The target is BolA-like protein 3 from flatworms (Platyhelminthes), or possibly one domain of it. The site studied here runs along a helix, through a loop and into a strand, and the binder is a nanobody of 112 residues. All structures and binding outcomes described here are computed, not measured.

Target sequence: MFMPVFGKKPCNIALFARLLATVGETRLTKILAKTFVKARLIEVSDVSGGCGAMYKIRIESEDFGGMSVLSQHRAVKEALKSEIKDMHGLTISTKY

Starting nanobody: EVQLVESGGGLVQAGGSLRLSCVASGISEHLIALAWYRQPPGNERDWVATIVDGQTAYADSVKGRFTVSRDNAKNTLYLQMNSLEPEDTATYYCWDFLDGIWGQGTLVTVSS

The two are predicted to dock like this:
Amino acid sequence: MFMPVFGKKPCNIALFARLLATVGETRLTKILAKTFVKARLIEVSDVSGGCGAMYKIRIESEDFGGMSVLSQHRAVKEALKSEIKDMHGLTISTKY
Amino acid sequence: EVQLVESGGGLVQAGGSLRLSCVASGISEHLIALAWYRQPPGNERDWVATIVDGQTAYADSVKGRFTVSRDNAKNTLYLQMNSLEPEDTATYYCWDFLDGIWGQGTLVTVSS
């Protein structure tokens, strides 16, 4: 049994950390939901240990209809433009 | 854990009204972005309405007839459905954007 990590979540529970959204994950999800109102999936994961430096984002939405993958990614980045400047990395996956 | 429970469905005549509720159990700060979907018999789920921080959006087919609202104190999402039509017959689901979870659904049947 490992000791709890005082960063963001207990160390021995990677699944547990998965179940508790960080403040940053919640904030980004809210922004994306306002933009992509027909989304059937918005998954935002802080992959920097909860520090908000690196995110992986997956969106599946009917709002992407008729758009190229490049345009879909641009729309996601545009929605997050005020947030991206504070990130060191961002991975985007989109699906219509 | 967060669970969503829909209620308020039933049988109503065309032109009637119904108010659906979606009650969230658990910590409410995870329920800031919510939506209503519906699944007509034998069809896929269709988007109905979304609410995020008081901002709302509606499917064209329900604009002017349906109103979504939220009571943060009760962790409850509402769908007020007026001027109901037979094509509104469906199982209605609420959905949480953050956790990606669905409720169990509540059946609305609109008779002509």
């Amino acid at each position: 049994m490992f000791m709890p990590v005082f960063g963001k979540k207990p160390c021995n529970i990677a699944l547990f950390a998965r179940l508790l959204a960080t403040v940053g994950e919640t904030r980004l999800t809210k922004i994306l939901a306002k933009t992509f109102v027909k989304a059937r999936l918005i998954e935002v994961s802080d992959v920097s240990g909860g520090c908000g430096a690196m995110y992986k984002i997956r969106i599946e939405s009917e709002d992407f209809g008729g758009m190229s993958v490049l345009s879909q990614h641009r729309a996601v980045k545009e929605a997050l433009k005020s947030e991206i400047k504070d990130m060191h990395g961002l991975t985007i996956s989109t699906k219509y | 854990e967060v669970q969503l429970v829909e209620s308020g469905g039933g049988l109503v005549q065309a032109g009637g009204s119904l108010r659906l509720s979606c009650v969230a159990s658990g910590i409410s700060e995870h329920l800031i972005a919510l939506a209503w979907y519906r699944q007509p018999p034998g069809n896929e789920r269709d988007w109905v309405a979304t609410i995020v921080d008081g901002q709302t959006a509606y499917a064209d087919s329900v604009k002017g007839r349906f109103t979504v609202s939220r009571d943060n104190a009760k962790n409850t999402l509402y769908l007020q459905m007026n001027s109901l039509e037979p094509e509104d017959t469906a199982t209605y689901y609420c959905w949480d954007f953050l956790d990606g979870i669905w409720g169990q659904g509540t059946l609305v049947t609109v008779s002509s």

Numbering is sequential along each chain and follows no antibody scheme. At the start, the nanobody's CDR1 and CDR2 meet the target's helix around Lys30 and Lys34. CDR2 and the framework residues Tyr37 and Trp47 hold the target's loop from Val37 to Ala39, while CDR3 spans the helix and the strand from Arg40 to Ile42. Every change is made to the nanobody, in the best design so far.

Computed against the starting design, A57R is negative for binding. Ala57 in CDR2 rests against the target's Val37, and with arginine there the nanobody has no reliable placement. A long, charged side chain probably suits this close hydrophobic contact poorly.

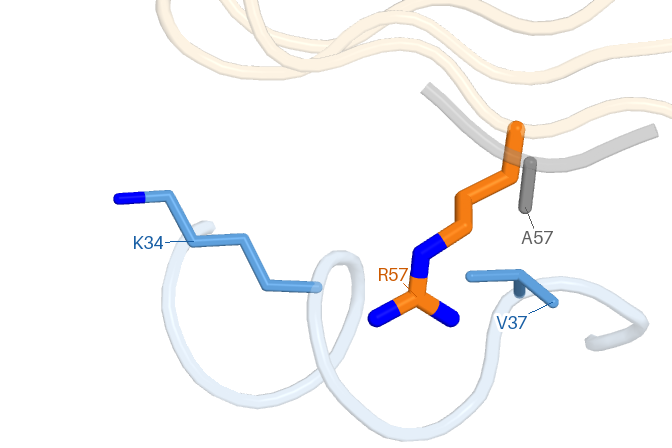
A57R near the target's Lys34 and Val37, with the old side chain in gray, the new one in orange and target residues in blue. These views use one predicted model apiece and draw its polar contacts as dashes; the description keeps to bonds found in a majority of the models.

In the presence of T50S, D53N and F97Y, predicted binding appears diminished. Serine removes a methyl group beside the target's Val37, asparagine removes the charge that pairs with its Lys30 and Lys34, and tyrosine adds a hydroxyl near its Ala33 and Ile42. The pose becomes uncertain, and any of the three could be responsible.

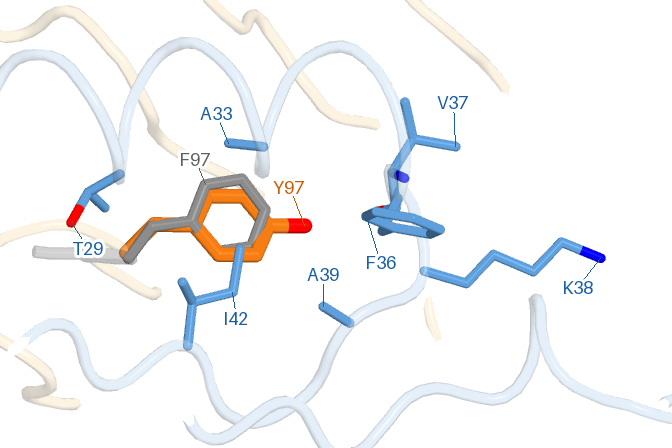
F97Y, overlaid on the earlier pose, among target residues including Ala33, Val37 and Ile42.

The model suggests that Q55V leaves affinity lower than before. Gln55 in CDR2 lies along the target's Lys34, whereas the valine design finds no dependable pose. A purely hydrophobic side chain may be a poor neighbor for that charged lysine.

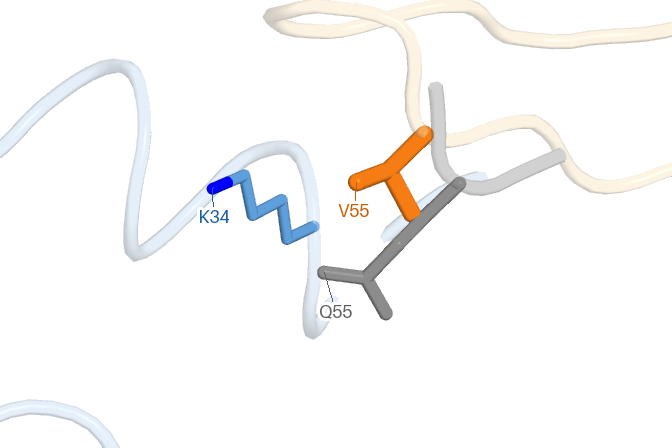
Q55V beside the target's Lys34.

When F97I is introduced, predicted binding holds roughly steady. Phe97 in CDR3 touches the target's Ala33 and Ile42, and isoleucine keeps only Ile42. The nanobody's Thr50 also loses its packing against the target's Val37. An aromatic ring therefore seems dispensable at 97 if the replacement is hydrophobic. The starting design stays the best so far.

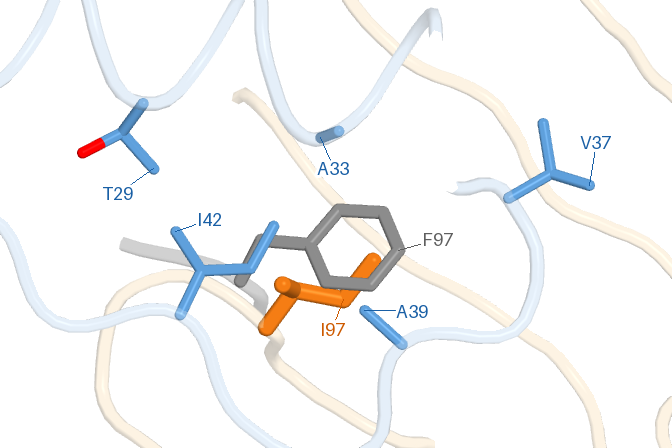
F97I with the target's Thr29, Ala33, Val37, Ala39 and Ile42.

Computed against the starting design, Q55T is about flat for binding and is not kept. Threonine makes no lasting contact with the target, so glutamine's contact with Lys34 appears expendable here. Threonine is shaped much like valine but carries a hydroxyl, which hints that polarity matters more than reach at this position.

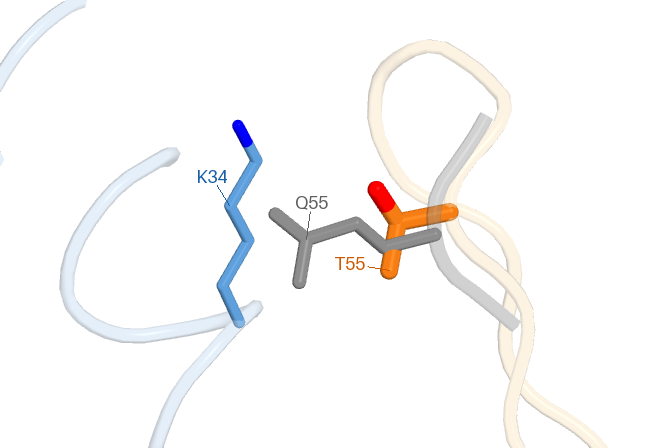
Q55T beside the target's Lys34.

With V52I, F97L and L98I together, modelled binding appears diminished. Val52 in CDR2 sits against Lys30, Ala33 and Lys34 of the target's helix, and Leu98 in CDR3 reaches the target's Ala21 and Thr26. All three replacements stay hydrophobic, yet no clear pose emerges, so shape presumably matters as well.

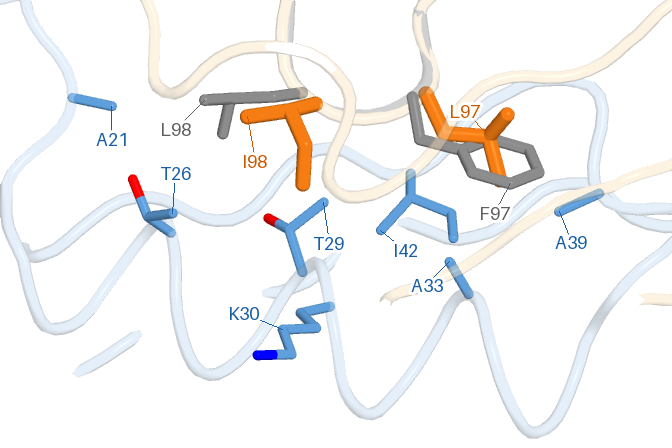
F97L and L98I, overlaid on the earlier pose, near target residues including Ala21, Thr26, Ala33 and Ile42.

The model suggests that A57K, F97M and L98I leave affinity lower than before. The placement is unreliable, and the two CDR3 changes cannot be judged separately. Lysine does repeat what arginine did at 57, bringing length and positive charge up to the target's Val37, which makes it a plausible cause.

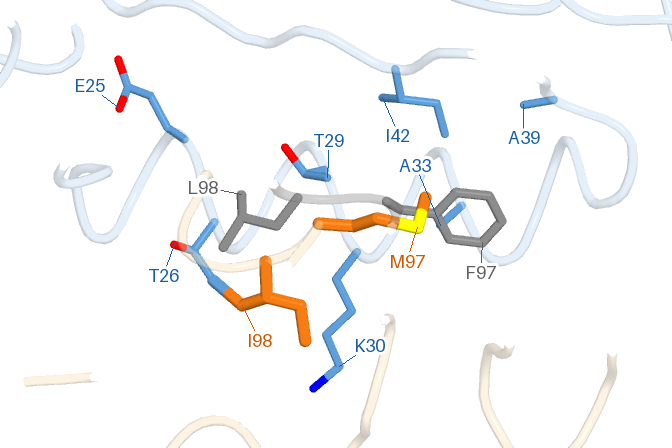
F97M and L98I near target residues including Thr26, Lys30, Ala33 and Ile42.

When I32L, T50I and D53S are introduced, predicted binding declines. Leucine reshapes a CDR1 contact with the target's Lys30, and serine gives up the salt bridges to Lys30 and Lys34. Isoleucine lacks the hydroxyl with which Thr50 can hydrogen-bond to the backbone of the target's Val37. Either polar loss could matter, but the pose is too uncertain to tell.

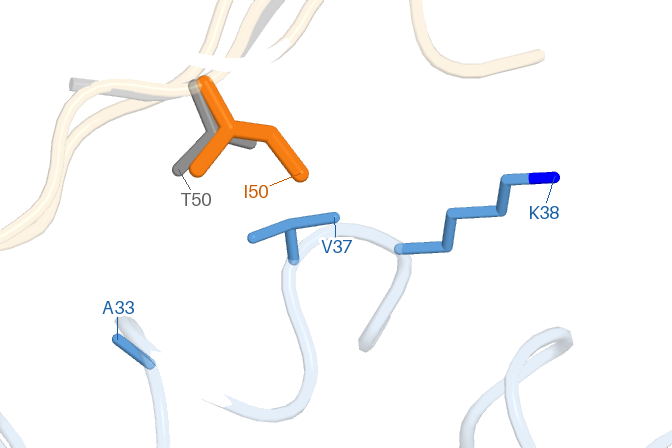
T50I, overlaid on the earlier pose, with the target's Ala33, Val37 and Lys38.

Computed against the best design so far, the combination of I32V, F97L and L98D is negative for binding. It shortens the side chain facing the target's Lys30, removes the ring at 97, and puts a charge where leucine met the target's Ala21 and Thr26. The pose is unresolved, perhaps because too much hydrophobic surface goes at once.

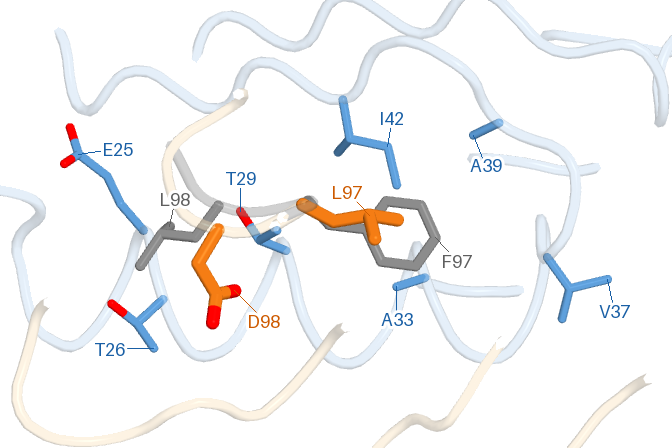
F97L and L98D, overlaid on the earlier pose, near target residues including Glu25, Thr26, Ala33 and Ile42.

In the presence of T50S, F97L and L98I, predicted binding appears diminished. These conservative changes alter the side chains facing the target's Val37, Ile42 and Thr26, respectively, and leave no trustworthy pose. Each has already appeared in another unfavorable combination, but none has been tested alone.

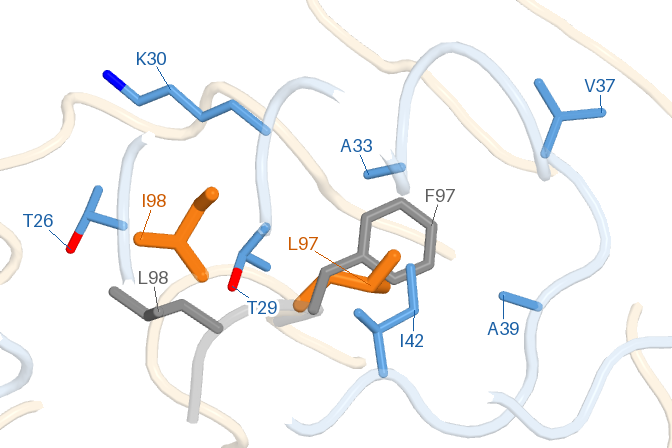
F97L and L98I near target residues including Thr26, Ala33, Val37 and Ile42.

The model suggests that W95A leaves affinity lower than before. Trp95 in CDR3 lays its broad ring against Arg40 and Leu41 on the target's strand. With only a methyl group left, the nanobody has no settled position, which suggests that the ring anchors this side of the interface.

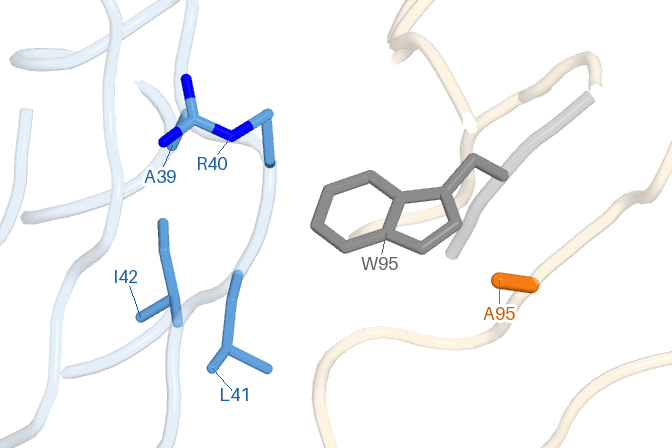
W95A with the target's Ala39, Arg40, Leu41 and Ile42.

When I32L, A33R and D53N are introduced, predicted binding declines. The nanobody's Ala33, in CDR1, only grazes the target's own Ala33. Arginine adds bulk and positive charge near the target's Lys30 and Lys34 just as asparagine removes their acidic partner. Crowding or repulsion is plausible, though there is no reliable pose to confirm either.

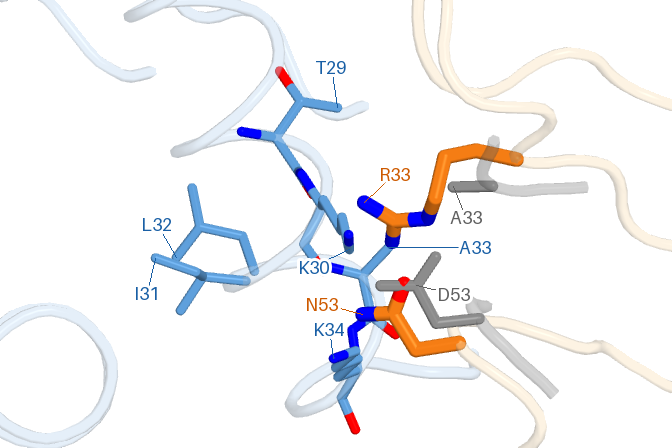
A33R and D53N, overlaid on the earlier pose, beside the target's helix from Thr29 to Lys34.

Computed against the starting design, F97E is negative for binding. Glutamate brings a carboxylate to where phenylalanine met the target's Ala33 and Ile42, and the placement becomes doubtful. Since isoleucine is tolerated, the likely problem is burying a charge among hydrophobic side chains.

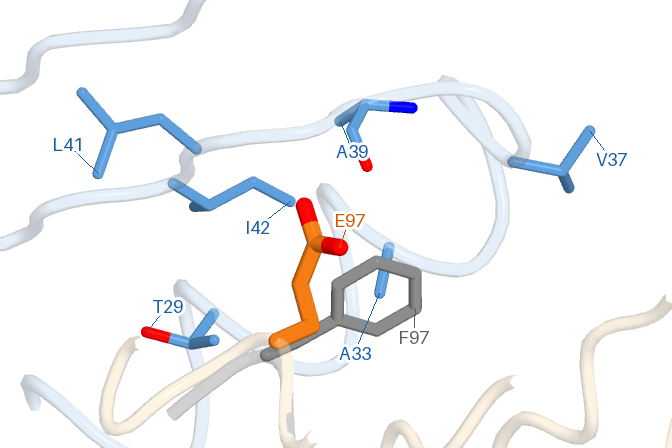
F97E among target residues including Ala33, Val37, Leu41 and Ile42.

In the presence of S28T, I32F and L98V, predicted binding appears enhanced. Phe32 keeps the contact with the target's Lys30 and adds Thr26, while the shorter Val98 leaves Ala21 and only brushes Thr26 and Thr29. Position 28 in CDR1 has no lasting target contact before or after, but the neighboring Ile27 now meets the target's Leu20. Broader coverage of the helix by the ring may help, although no change is isolated. All three are carried forward in the new best design so far.

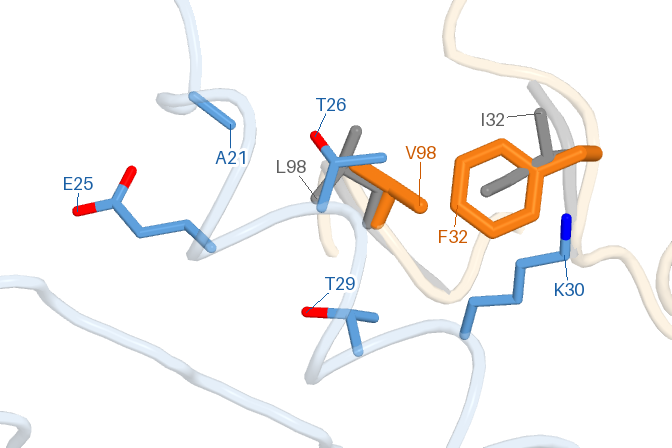
L98V and I32F with the target's Ala21, Glu25, Thr26, Thr29 and Lys30.

The model suggests that I27L, A57L and F97L leave affinity far lower than before. The changes disturb the contacts with the target's Leu20, Val37, and Ala33 and Ile42, and no convincing pose remains. Position 57 is again enlarged, this time without a charge, so bulk could be a problem there, but the other two changes may share the blame.

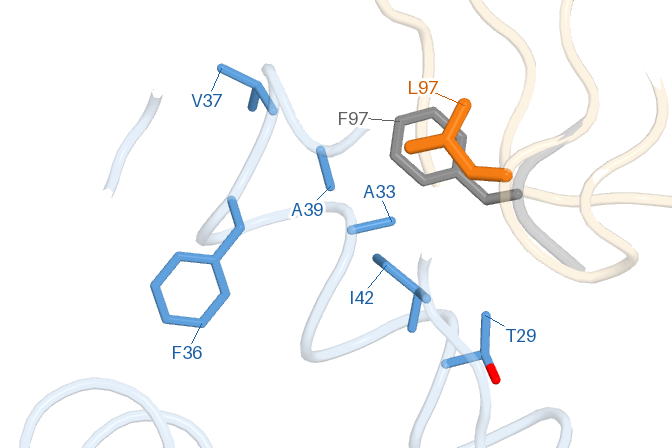
F97L, overlaid on the earlier pose, among target residues including Ala33, Val37 and Ile42.

When F97M is introduced into the best design so far, predicted binding improves greatly, and the change is kept. Methionine retains the target's Ala33 and trades Ile42 for Val37 and Ala39. Its flexible, unbranched chain may fit the corner between helix and loop better than a rigid ring. Val98 also gains the target's Lys30, while Ile27 leaves Leu20, Phe32 leaves Thr26, and Trp47 loses its hydrogen bond to the Val37 backbone. The earlier design with F97M also carried A57K and L98I and lacked the CDR1 changes, a reminder that a combination can hide a useful change.

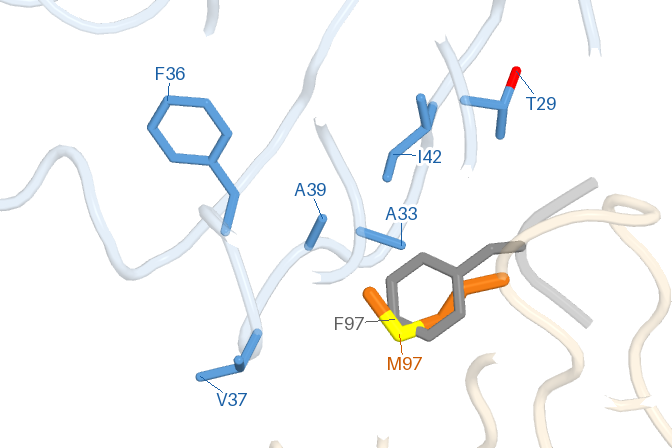
F97M with the target's Thr29, Ala33, Phe36, Val37, Ala39 and Ile42.

Computed against the best design so far, the combination of D53E, G54D and G100R is positive for binding. Asp53 by now pairs only with the target's Lys34, whereas the longer Glu53 forms salt bridges with both Lys30 and Lys34. In CDR3, where Gly100 had no stable contact, Arg100 hydrogen-bonds to the backbone of the target's Arg40 and lies against Leu41. Position 54 in CDR2 still makes no steady contact.

The nanobody also shifts, bringing Phe32 onto the target's Thr29, Trp47 onto Val37 and Val52 onto Ala33, while the framework's Tyr37 loses its contacts with the target's Lys38, Ala39 and Arg40. The new polar bonds are a reasonable explanation for the gain, but the credit cannot be divided. All three changes are carried forward.

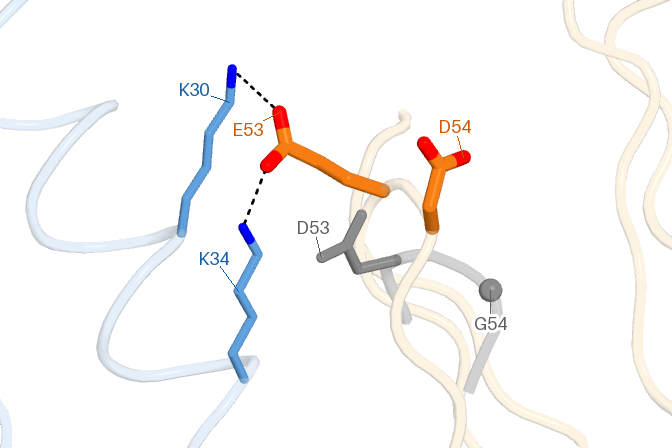
D53E and G54D with the target's Lys30 and Lys34.

In the presence of A57S, predicted binding appears sharply diminished. Serine still touches the target's Val37, but Arg100 loses its hydrogen bond to the Arg40 backbone. A hydroxyl may be unwelcome against valine, although the contacts do not fully explain so large a drop.

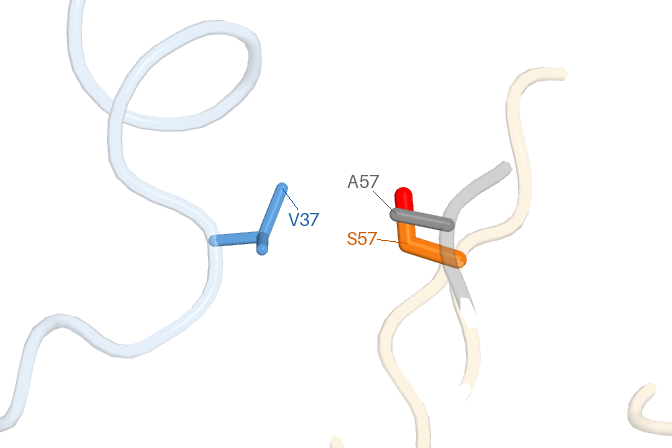
A57S beside the target's Val37.

The model suggests that H30W, V52F and Q55Y leave affinity far lower than before. His30 in CDR1 only skims the target's Ala21, Val52 fits against its Ala33 and Lys34, and Gln55 now hydrogen-bonds to the Lys34 backbone. With large rings at all three positions there is no credible pose, possibly because CDR2 has too little room against the helix.

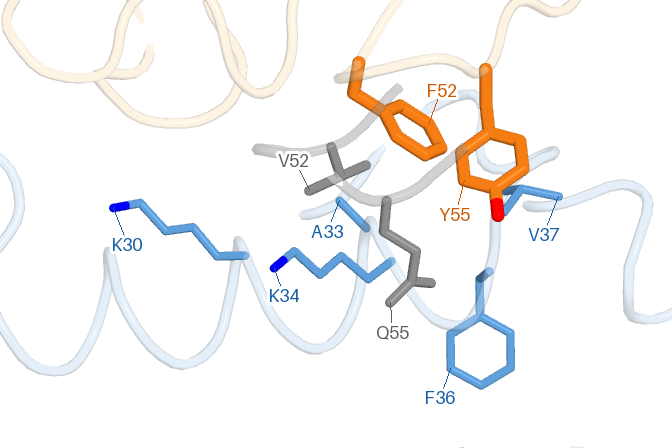
V52F and Q55Y with the target's Lys30, Ala33, Lys34, Phe36 and Val37.

The best design overall carries S28T, I32F, D53E, G54D, F97M, L98V and G100R. It is predicted to bind far better than the starting nanobody, and its interface is modelled with confidence.

Final nanobody: EVQLVESGGGLVQAGGSLRLSCVASGITEHLFALAWYRQPPGNERDWVATIVEDQTAYADSVKGRFTVSRDNAKNTLYLQMNSLEPEDTATYYCWDMVDRIWGQGTLVTVSS

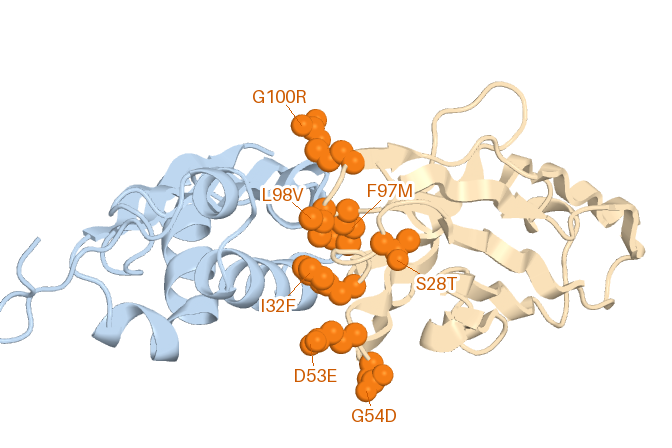
The whole final complex, with the target in pale blue, the nanobody in pale orange and the side chains that differ from the start as orange spheres.

The predictions favor a binder that covers the target's helix, loop and strand together. The clearest preferences are a flexible hydrophobic methionine at 97, between the target's Ala33 and Val37, a small nonpolar alanine at 57 against Val37, and a broad tryptophan at 95 against Arg40. The nanobody's Trp47 and Thr50 complete the hold on the loop, with Thr50 bonding to the Val37 backbone. Along the helix, the favored design has a compact valine at 52 and a polar residue at 55. It also has an aromatic ring at 32 over the target's Thr26, Thr29 and Lys30, a glutamate at 53 reaching Lys30 and Lys34, and an arginine at 100 bonding to the strand's backbone, though these three were gained only in combinations.

The predictions argue against a charge at 97, a long or polar side chain at 57, valine at 55 and loss of the ring at 95. More tentatively, they discourage removing the negative charge at 53 or crowding CDR2 with aromatic rings.